# Designing a nanobody against pyridoxamine 5'-phosphate oxidase

The target is pyridoxamine 5'-phosphate oxidase from Alphaproteobacteria.

Target sequence: MNDGAGDARTARQCSEGKPALDWAAPVSADRPDGDRFPWAAELDGLHAKVWERLARGVHDARAAARHPVLATISAAGPEARTVGLRRADRAAGEVEVHTDLGSDKVAELRADPRAALHVWDRKVQLQVRLRMKVEVLSGREVEERWRGIPQEGRLNYGGEPPPGTPIGHWRDHEATVARERFGVLLGRVEEIDAVVLGERPHRRALFRRADGWAGRWLAP

Starting nanobody, numbered sequentially along the chain: QVQLVESGGGLVQAGDSLRLSCAASGRTSDIRRVAWFRQAPGKEREFVAAIRWIGGKTYYADSVRGRFTISKDNAKNTVNLRMNSLKSEDTAIYYCAASLPYSSGSIDEPELFNYWGQGTQVTVSS

Folding the sequences together gives this model.
């Protein structure tokens, strides 16, 4: 039902010489450009777009990928929360999130490193799910990232009592800076599940580290 | 399974240089970090230096920064510790250690490391 006028019938598109219908012109002067999502015409383009949007989240605080949802596993089952994306490295297949080492997500990841990262990017109508394993980094390994955080941002690391601690009133805590509370969640991506939703037919692909990110289409 | 074998220890004079080697064998694709720790008699084991297996980033204890250099020989799956300007305080058993994938913790804490060598003695005389 969300078949937009004018451009994707048509994803079979915009080129002359199709043998099936000789009389049907692919485009006219007042039609929009053909494929609304030409970057998703091929698997390679869709894969590159995923990393482009993740990278934009690193550099632009307003981008959808800046605040993804991180899913983890606890003894009680699935857990999820919004986190800040701080690095996306396509060549390594890695992402980074900064965190307070006293948080529940850190304890969860130390017990079970399996995780997912989810982004809904309205601007390009792209849902991204990363399946990954997470290393929790601390101490000397994160010193350079710590030095790069503006002083105001450091208030996110070291609150008293630690995140998740029961308190009597919502005011019963203090933002304090404790360098030893700063950690980095290094996510090694194993799979990328990408869905393009802005136009019918929807497009879904799965990319895996194990096959060199070659990818394959899936039914949406 | 990863096995680590240290070599290169010995007796030297203060001011001398010495090179330790840590040869890794077995499933070396599982290694993420290699570190050197040392333990002097009556003291706790302390961090000396570490290197990430992929990418080669290095880390040093303050007491050895500028004097010791950790490096990796990819062809031989060997991590080396070159120790210059040795002092009597550097006298210790030196242990090589390796961490597994997705281990969590600080690179300067022994608990991060799952595989350990048997150690090699370094003695620095005055």
């Amino acid at each position: 039902m969300n078949d937009g006028a004018g451009d994707a019938r048509t994803a079979r598109q915009c080129s002359e010489g199709k043998p099936a219908l000789d009389w049907a012109a692919p485009v006219s002067a007042d039609r929009p450009d053909g494929d609304r999502f030409p970057w998703a015409a091929e698997l390679d383009g869709l894969h590159a777009k995923v990393w482009e949007r993740l990278a934009r989240g690193v550099h632009d605080a307003r981008a959808a990928a800046r605040h993804p949802v991180l899913a983890t596993i606890s003894a009680a089952g699935p857990e999820a929360r919004t986190v800040g994306l701080r690095r996306a490295d396509r060549a390594a297949g890695e992402v980074e999130v900064h965190t307070d080492l006293g948080s529940d997500k850190v304890a969860e990841l130390r017990a079970d490193p399996r995780a997912a990262l989810h982004v809904w990017d309205r601007k390009v109508q792209l849902q991204v799910r990363l399946r990954m394993k997470v290393e929790v980094l601390s101490g000397r390994e994160v010193e350079e990232r710590w030095r790069g955080i503006p002083q105001e941002g450091r208030l996110n690391y070291g609150g008293e009592p630690p995140p998740g601690t029961p308190i009597g009133h919502w005011r019963d805590h203090e933002a304090t800076v404790a360098r030893e509370r700063f950690g980095v969640l290094l996510g090694r991506v194993e799979e990328i599940d990408a869905v393009v939703l802005g136009e019918r037919p929807h497009r879904r692909a799965l990319f895996r580290r194990a096959d060199g990110w070659a990818g394959r289409w899936l039914a949406p | 399974q990863v096995q680590l074998v240290e070599s290169g220890g010995g007796l030297v004079q203060a001011g001398d240089s010495l090179r330790l080697s840590c040869a890794a064998s077995g499933r070396t694709s599982d290694i993420r970090r290699v570190a050197w720790f040392r333990q002097a008699p009556g003291k706790e084991r302390e961090f000396v230096a570490a290197i990430r297996w992929i990418g080669g980033k290095t880390y040093y204890a303050d007491s050895v920064r500028g004097r010791f250099t950790i490096s990796k020989d990819n062809a031989k799956n060997t991590v080396n510790l070159r120790m210059n300007s040795l002092k009597s305080e550097d006298t210790a058993i030196y242990y090589c250690a390796a961490s597994l994938p997705y281990s969590s913790g600080s690179i300067d804490e022994p608990e991060l490391f799952n595989y350990w060598g048997q150690g090699t003695q370094v003695t620095v005389s005055s």

All structures and outcomes here are computed predictions, untested by experiment.

## Round 1: Arg32Tyr + Ile54Leu

These edits change CDR1 and CDR2 of a nanobody with no reliable placement on the target. How does the variant compare with the start on predicted binding?

It is far ahead and becomes the working design. Tyr32 rests against target Glu135, while Leu54 makes no lasting contact. That suggests the aromatic ring matters more, though neither edit is tested alone.

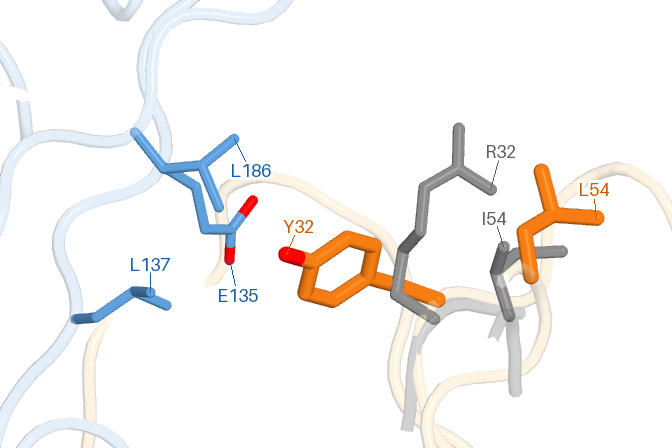
Arg32Tyr + Ile54Leu with target Glu135, Leu137 and Leu186, showing old side chains in gray, new ones in orange and target residues in blue. Only one of the repeated predictions is pictured each time, with dashes for its possible hydrogen bonds; the discussion ignores those that don't recur across predictions.

## Round 2: Thr28Ile + Tyr59Trp

Binder Thr28 has no steady partner, and Tyr59 lies against target Glu141. Are these edits likely to reinforce the interaction?

No, they likely undermine it severely. The variant cannot be placed with confidence, and the contacts do not reveal which edit is responsible.

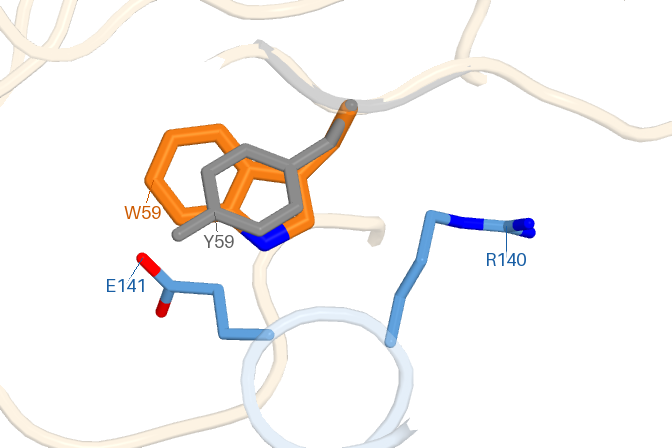
Tyr59Trp overlaid on the working design's pose, near target Arg140 and Glu141.

## Round 3: Arg33Tyr + Tyr102Leu

Binder Arg33 forms salt bridges with target Glu135 and Glu141. Tyr102, in CDR3, covers target Pro113, Lys133, Val134 and Glu135. True or false: these edits strengthen predicted binding.

False; it gets much weaker, and no dependable pose remains. Tyrosine lacks the charge to pair with two glutamates, and leucine probably covers the target strand less well than a ring.

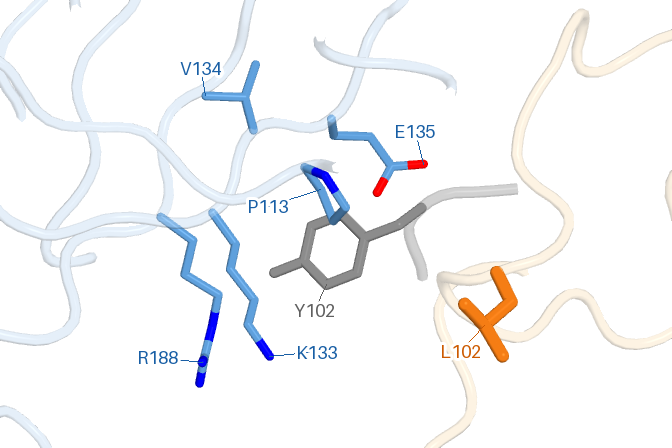
Tyr102Leu overlaid on the working design's pose, near target Pro113 and Lys133 to Glu135.

## Round 4: Tyr32Pro + Tyr59Trp

Binder Tyr32 and Tyr59 lean on target Glu135 and Glu141, respectively. How does this variant stack up against the working design?

Its predicted binding falls far behind. Trp59 meets target Arg140 and Glu141, hydrogen bonding to the latter's backbone, but Pro32 only grazes Glu135. Binder Tyr102 also trades target Val134 for Arg188. Proline may cost more than the new contacts repay, by removing the aromatic ring and constraining CDR1.

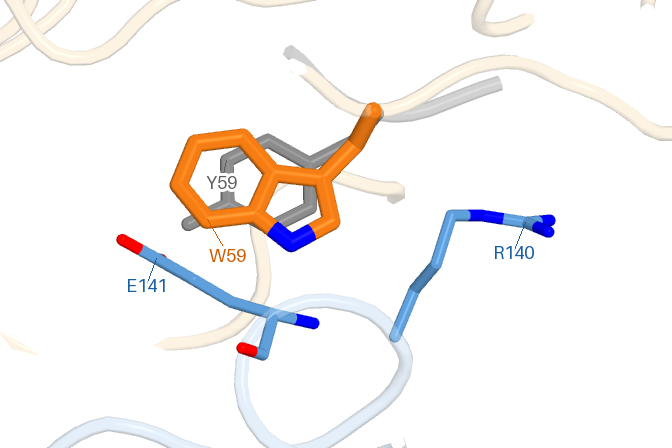
Tyr59Trp beside target Arg140 and Glu141.

## Round 5: Pro101Arg + Gly105Pro

In CDR3, Pro101 just brushes target Glu135, and Gly105 skims target Ser138. Is this pair likely to reinforce binding?

No, binding is expected to suffer greatly, with no clear placement. Removing one proline and adding another may distort the loop that presents Tyr102.

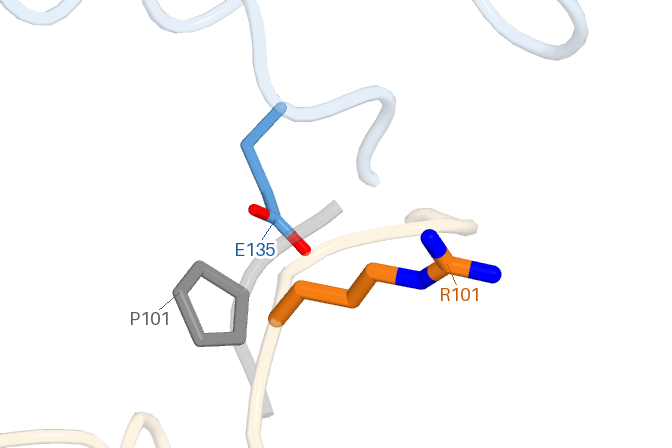
Pro101Arg superimposed on the working design's pose, near target Glu135.

## Round 6: Tyr32Arg + Tyr102Phe

Both binder tyrosines touch target Glu135, and Tyr102 also hydrogen bonds to it through its own backbone. True or false: these edits improve modelled binding.

False; it drops sharply. Binder Arg32 and Arg52 gain salt bridges to Glu135, while Phe102 keeps the packing but loses the backbone hydrogen bond. Extra charge pairing apparently cannot replace what the tyrosines provide together.

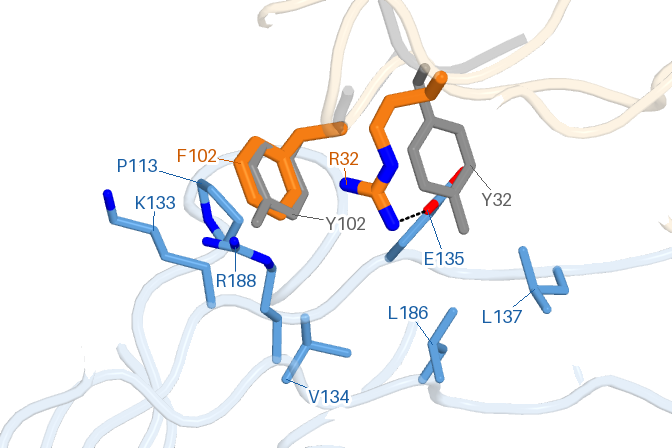
Tyr32Arg + Tyr102Phe with target Pro113, Lys133 to Glu135, and Leu137.

## Round 7: Tyr32Ser + Ile107Asn

Binder Tyr32 rests on target Glu135, and Ile107, in CDR3, sits against target Arg140 and Glu141. Where does this variant stand on predicted binding?

It is far behind the working design and lacks a reliable pose. Small polar side chains probably pack poorly along the carbon stems of these charged target residues.

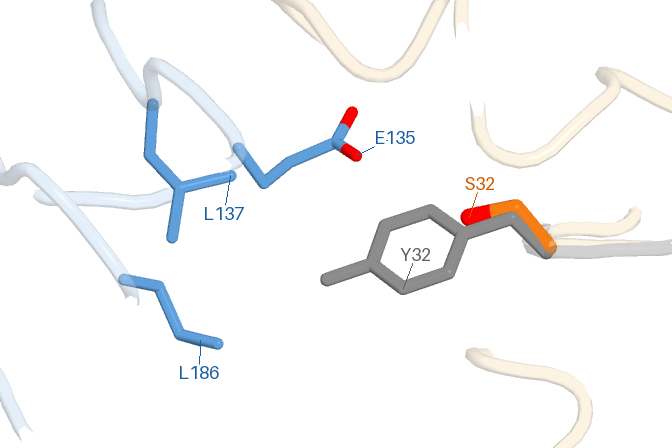
Tyr32Ser overlaid on the working design's pose, near target Glu135, Leu137 and Leu186.

## Round 8: Arg52Lys + Ile107His

In CDR2, Arg52 forms a salt bridge with target Glu141, which binder Ile107 also touches. Are these edits likely to strengthen the interaction?

No, they likely weaken it greatly, leaving no convincing complex. Lysine keeps the charge, so the loss may reflect its shorter reach, histidine's polarity, or both.

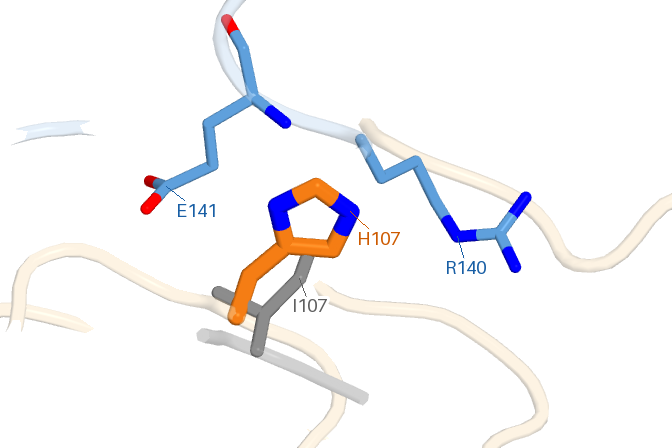
Ile107His superimposed on the working design's pose, near target Arg140 and Glu141.

## Round 9: Tyr59Arg + Ile107Glu

Binder Tyr59 and Ile107 both press on target Glu141, and Ile107 also on Arg140. True or false: placing charges here strengthens predicted binding.

False; it becomes far weaker, and the placement is uncertain. Although the target pair is charged, these binder positions seem better suited to uncharged packing.

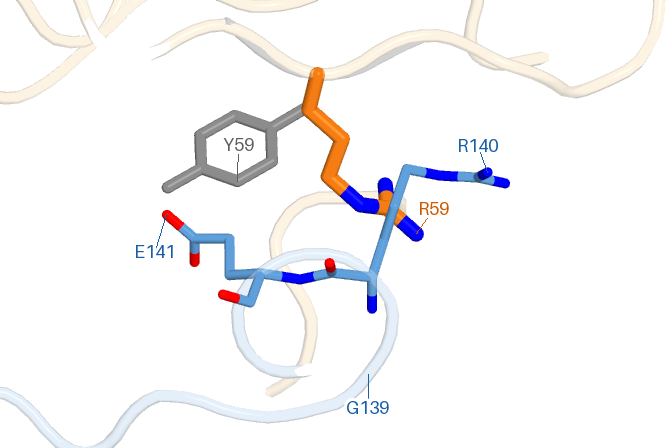
Tyr59Arg overlaid on the working design's pose, near target Gly139, Arg140 and Glu141.

## Round 10: Arg52Glu + Pro101Tyr

Binder Arg52 pairs with target Glu141, while Pro101 lightly touches target Glu135. How does the variant compare with the working design?

It trails far behind in computed binding, with no trustworthy pose. Glu52 probably repels the former salt-bridge partner, and Tyr101 may also reshape CDR3.

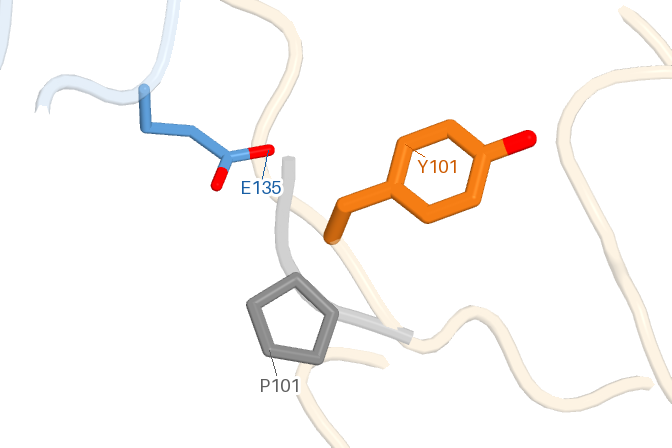
Pro101Tyr laid onto the working design's pose, near target Glu135.

## Round 11: Lys57Ser + Tyr59Trp

In CDR2, Lys57 forms a salt bridge with target Glu144, and Tyr59 contacts target Glu141. Are these edits likely to reinforce binding?

Yes, binding is predicted to improve, and this becomes the working design. Ser57 has no steady partner, but Trp59 spans target Arg140 and Glu141. The broader ring may help, yet it also appears in the losses of rounds 2 and 4, so the accompanying edit matters.

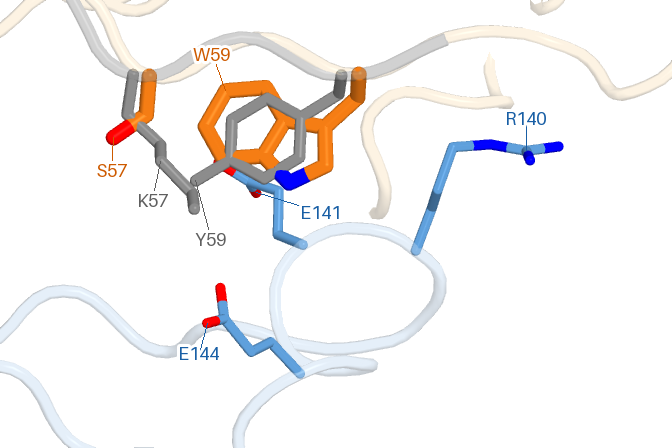
Lys57Ser + Tyr59Trp with target Arg140, Glu141 and Glu144.

## Round 12: Tyr32Leu + Tyr102Leu

These binder tyrosines lie along the target strand bearing Glu135. True or false: two leucines strengthen predicted binding.

False; it falls steeply, and the variant has no settled placement. Hydrophobicity alone seems insufficient, and at least one position may need tyrosine's flat ring or hydroxyl.

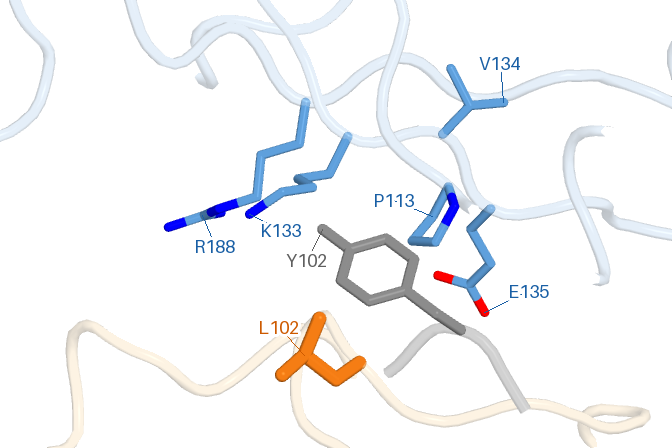
Tyr102Leu with target Pro113, Lys133 to Glu135, and Arg188.

## Round 13: Ile107Ser + Asp108Leu

Binder Ile107 touches target Arg140 and Glu141, and Asp108 forms a salt bridge with that arginine. How does this variant measure up?

Its predicted binding is far behind the working design's, with no reliable pose. The edits probably remove both nonpolar packing and charge pairing around Arg140.

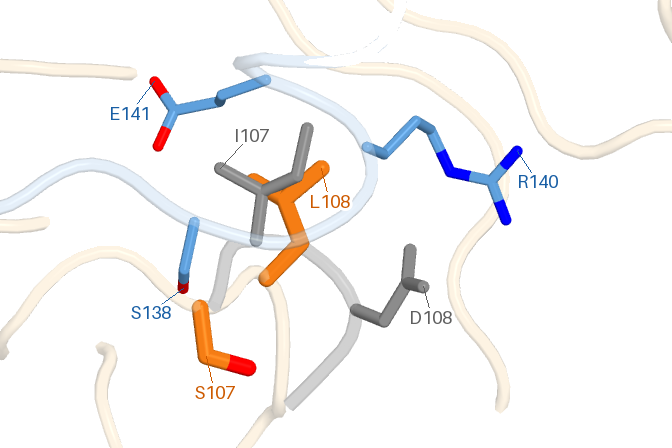
Ile107Ser + Asp108Leu overlaid on the working design's pose, near target Ser138, Arg140 and Glu141.

## Round 14: Trp59Leu + Ser106His

Binder Trp59 covers target Arg140 and Glu141, while Ser106 skims target Ser138 to Arg140. Is this pair likely to reinforce the interaction?

No, it likely does considerable harm. His106 hydrogen bonds to Ser138, but Leu59 reaches only Arg140. Binder Arg52 exchanges target Glu141 for Glu94 and nears the like-charged Arg87, while binder Tyr60 loses its backbone hydrogen bond to Arg140. Losing the large ring may let the interface shift.

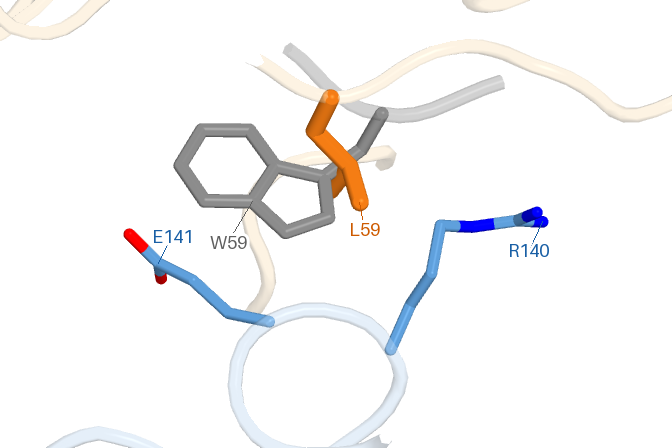
Trp59Leu beside target Arg140 and Glu141.

## Round 15: Arg33Val + Ser106Thr

Binder Arg33 bridges target Glu135 and Glu141, and Ser106 grazes the stretch between them. True or false: these edits improve computed binding.

False; it weakens greatly, and no clear pose emerges. Losing arginine's salt bridges seems a likelier cause than adding threonine's methyl group.

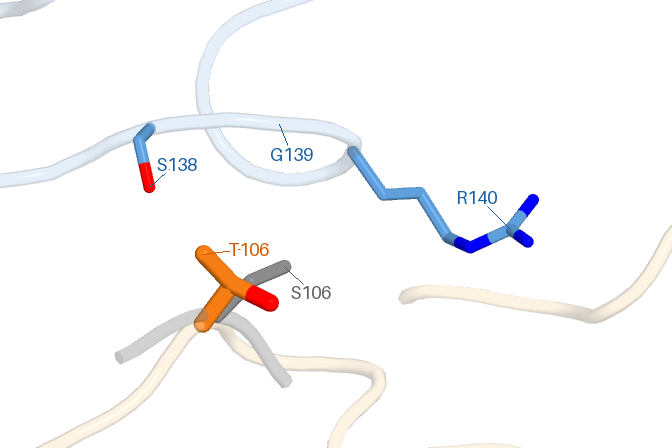
Ser106Thr superimposed on the working design's pose, near target Ser138, Gly139 and Arg140.

## Round 16: Arg33Lys + Tyr102Trp

Binder Arg33 pairs with target Glu135 and Glu141, while Tyr102 fits against target Pro113 and Lys133 to Glu135. Where does this variant stand?

It is far behind the working design in predicted binding and cannot be placed reliably. Charge and aromatic character survive, so exact shape probably matters at one or both positions.

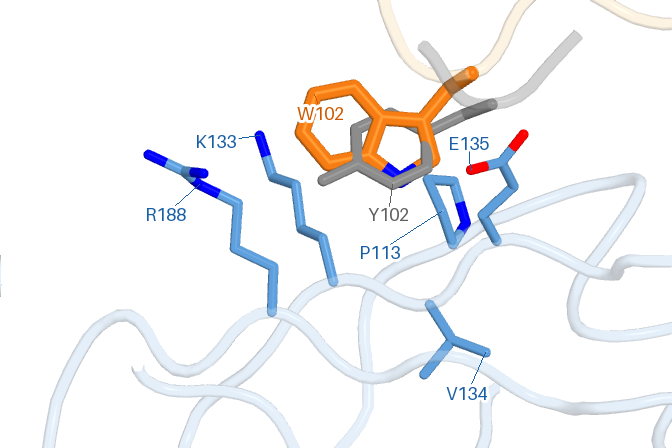
Tyr102Trp with target Pro113, Lys133 to Glu135, and Arg188.

## Round 17: Arg52Ile + Trp59Lys

Binder Arg52 pairs with target Glu141, and Trp59 lies across target Arg140 and Glu141. Are these edits likely to reinforce binding?

No, they likely undermine it badly, leaving the pose unresolved. Isoleucine cannot form the salt bridge, and Lys59 may be repelled by Arg140.

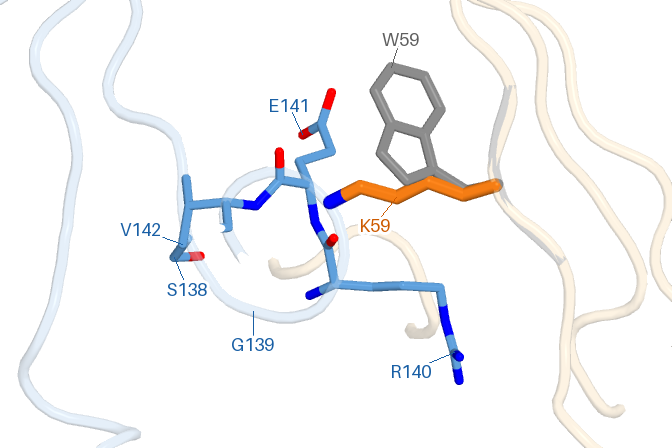
Trp59Lys overlaid on the working design's pose, near target Ser138 to Val142.

## The resulting design

The best design comes from round 11 and carries Arg32Tyr + Ile54Leu + Lys57Ser + Tyr59Trp. Its predicted binding is far better than the start's, though confidence in the interface is only moderate.

Final sequence: QVQLVESGGGLVQAGDSLRLSCAASGRTSDIYRVAWFRQAPGKEREFVAAIRWLGGSTWYADSVRGRFTISKDNAKNTVNLRMNSLKSEDTAIYYCAASLPYSSGSIDEPELFNYWGQGTQVTVSS

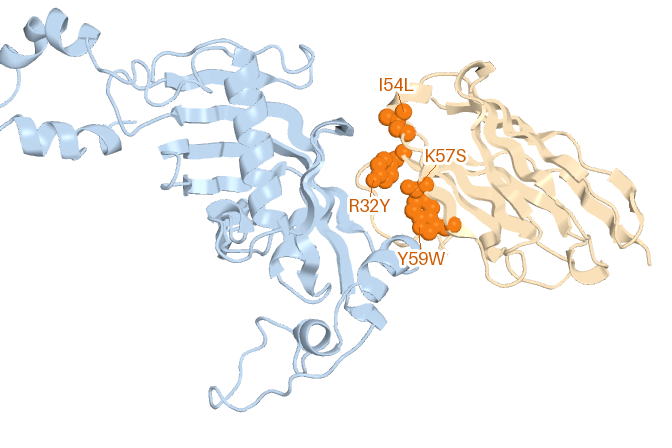
The final complex, with the target pale blue, the binder pale orange and side chains changed from the start as orange spheres.

## What this target wants

Along the target's Lys133 to Glu135 strand, the predictions favor tyrosines at binder positions 32 and 102. They also favor arginine at binder position 33, bridging target Glu135 and Glu141, and at 52, pairing with Glu141.

At the target's helical Arg140 and Glu141, they favor a broad aromatic ring at binder position 59, nonpolar isoleucine at 107 and acidic aspartate at 108. Framework Phe47 and the Tyr60 backbone also engage Arg140, although binder Arg65 puts a like charge nearby.

The predictions argue against shrinking or charging the packing residues, moving prolines in the binding loops, and assuming that similar side chains are interchangeable. An extra salt bridge is no guarantee of improvement. Because every round pairs two edits, these preferences for single positions remain inferences.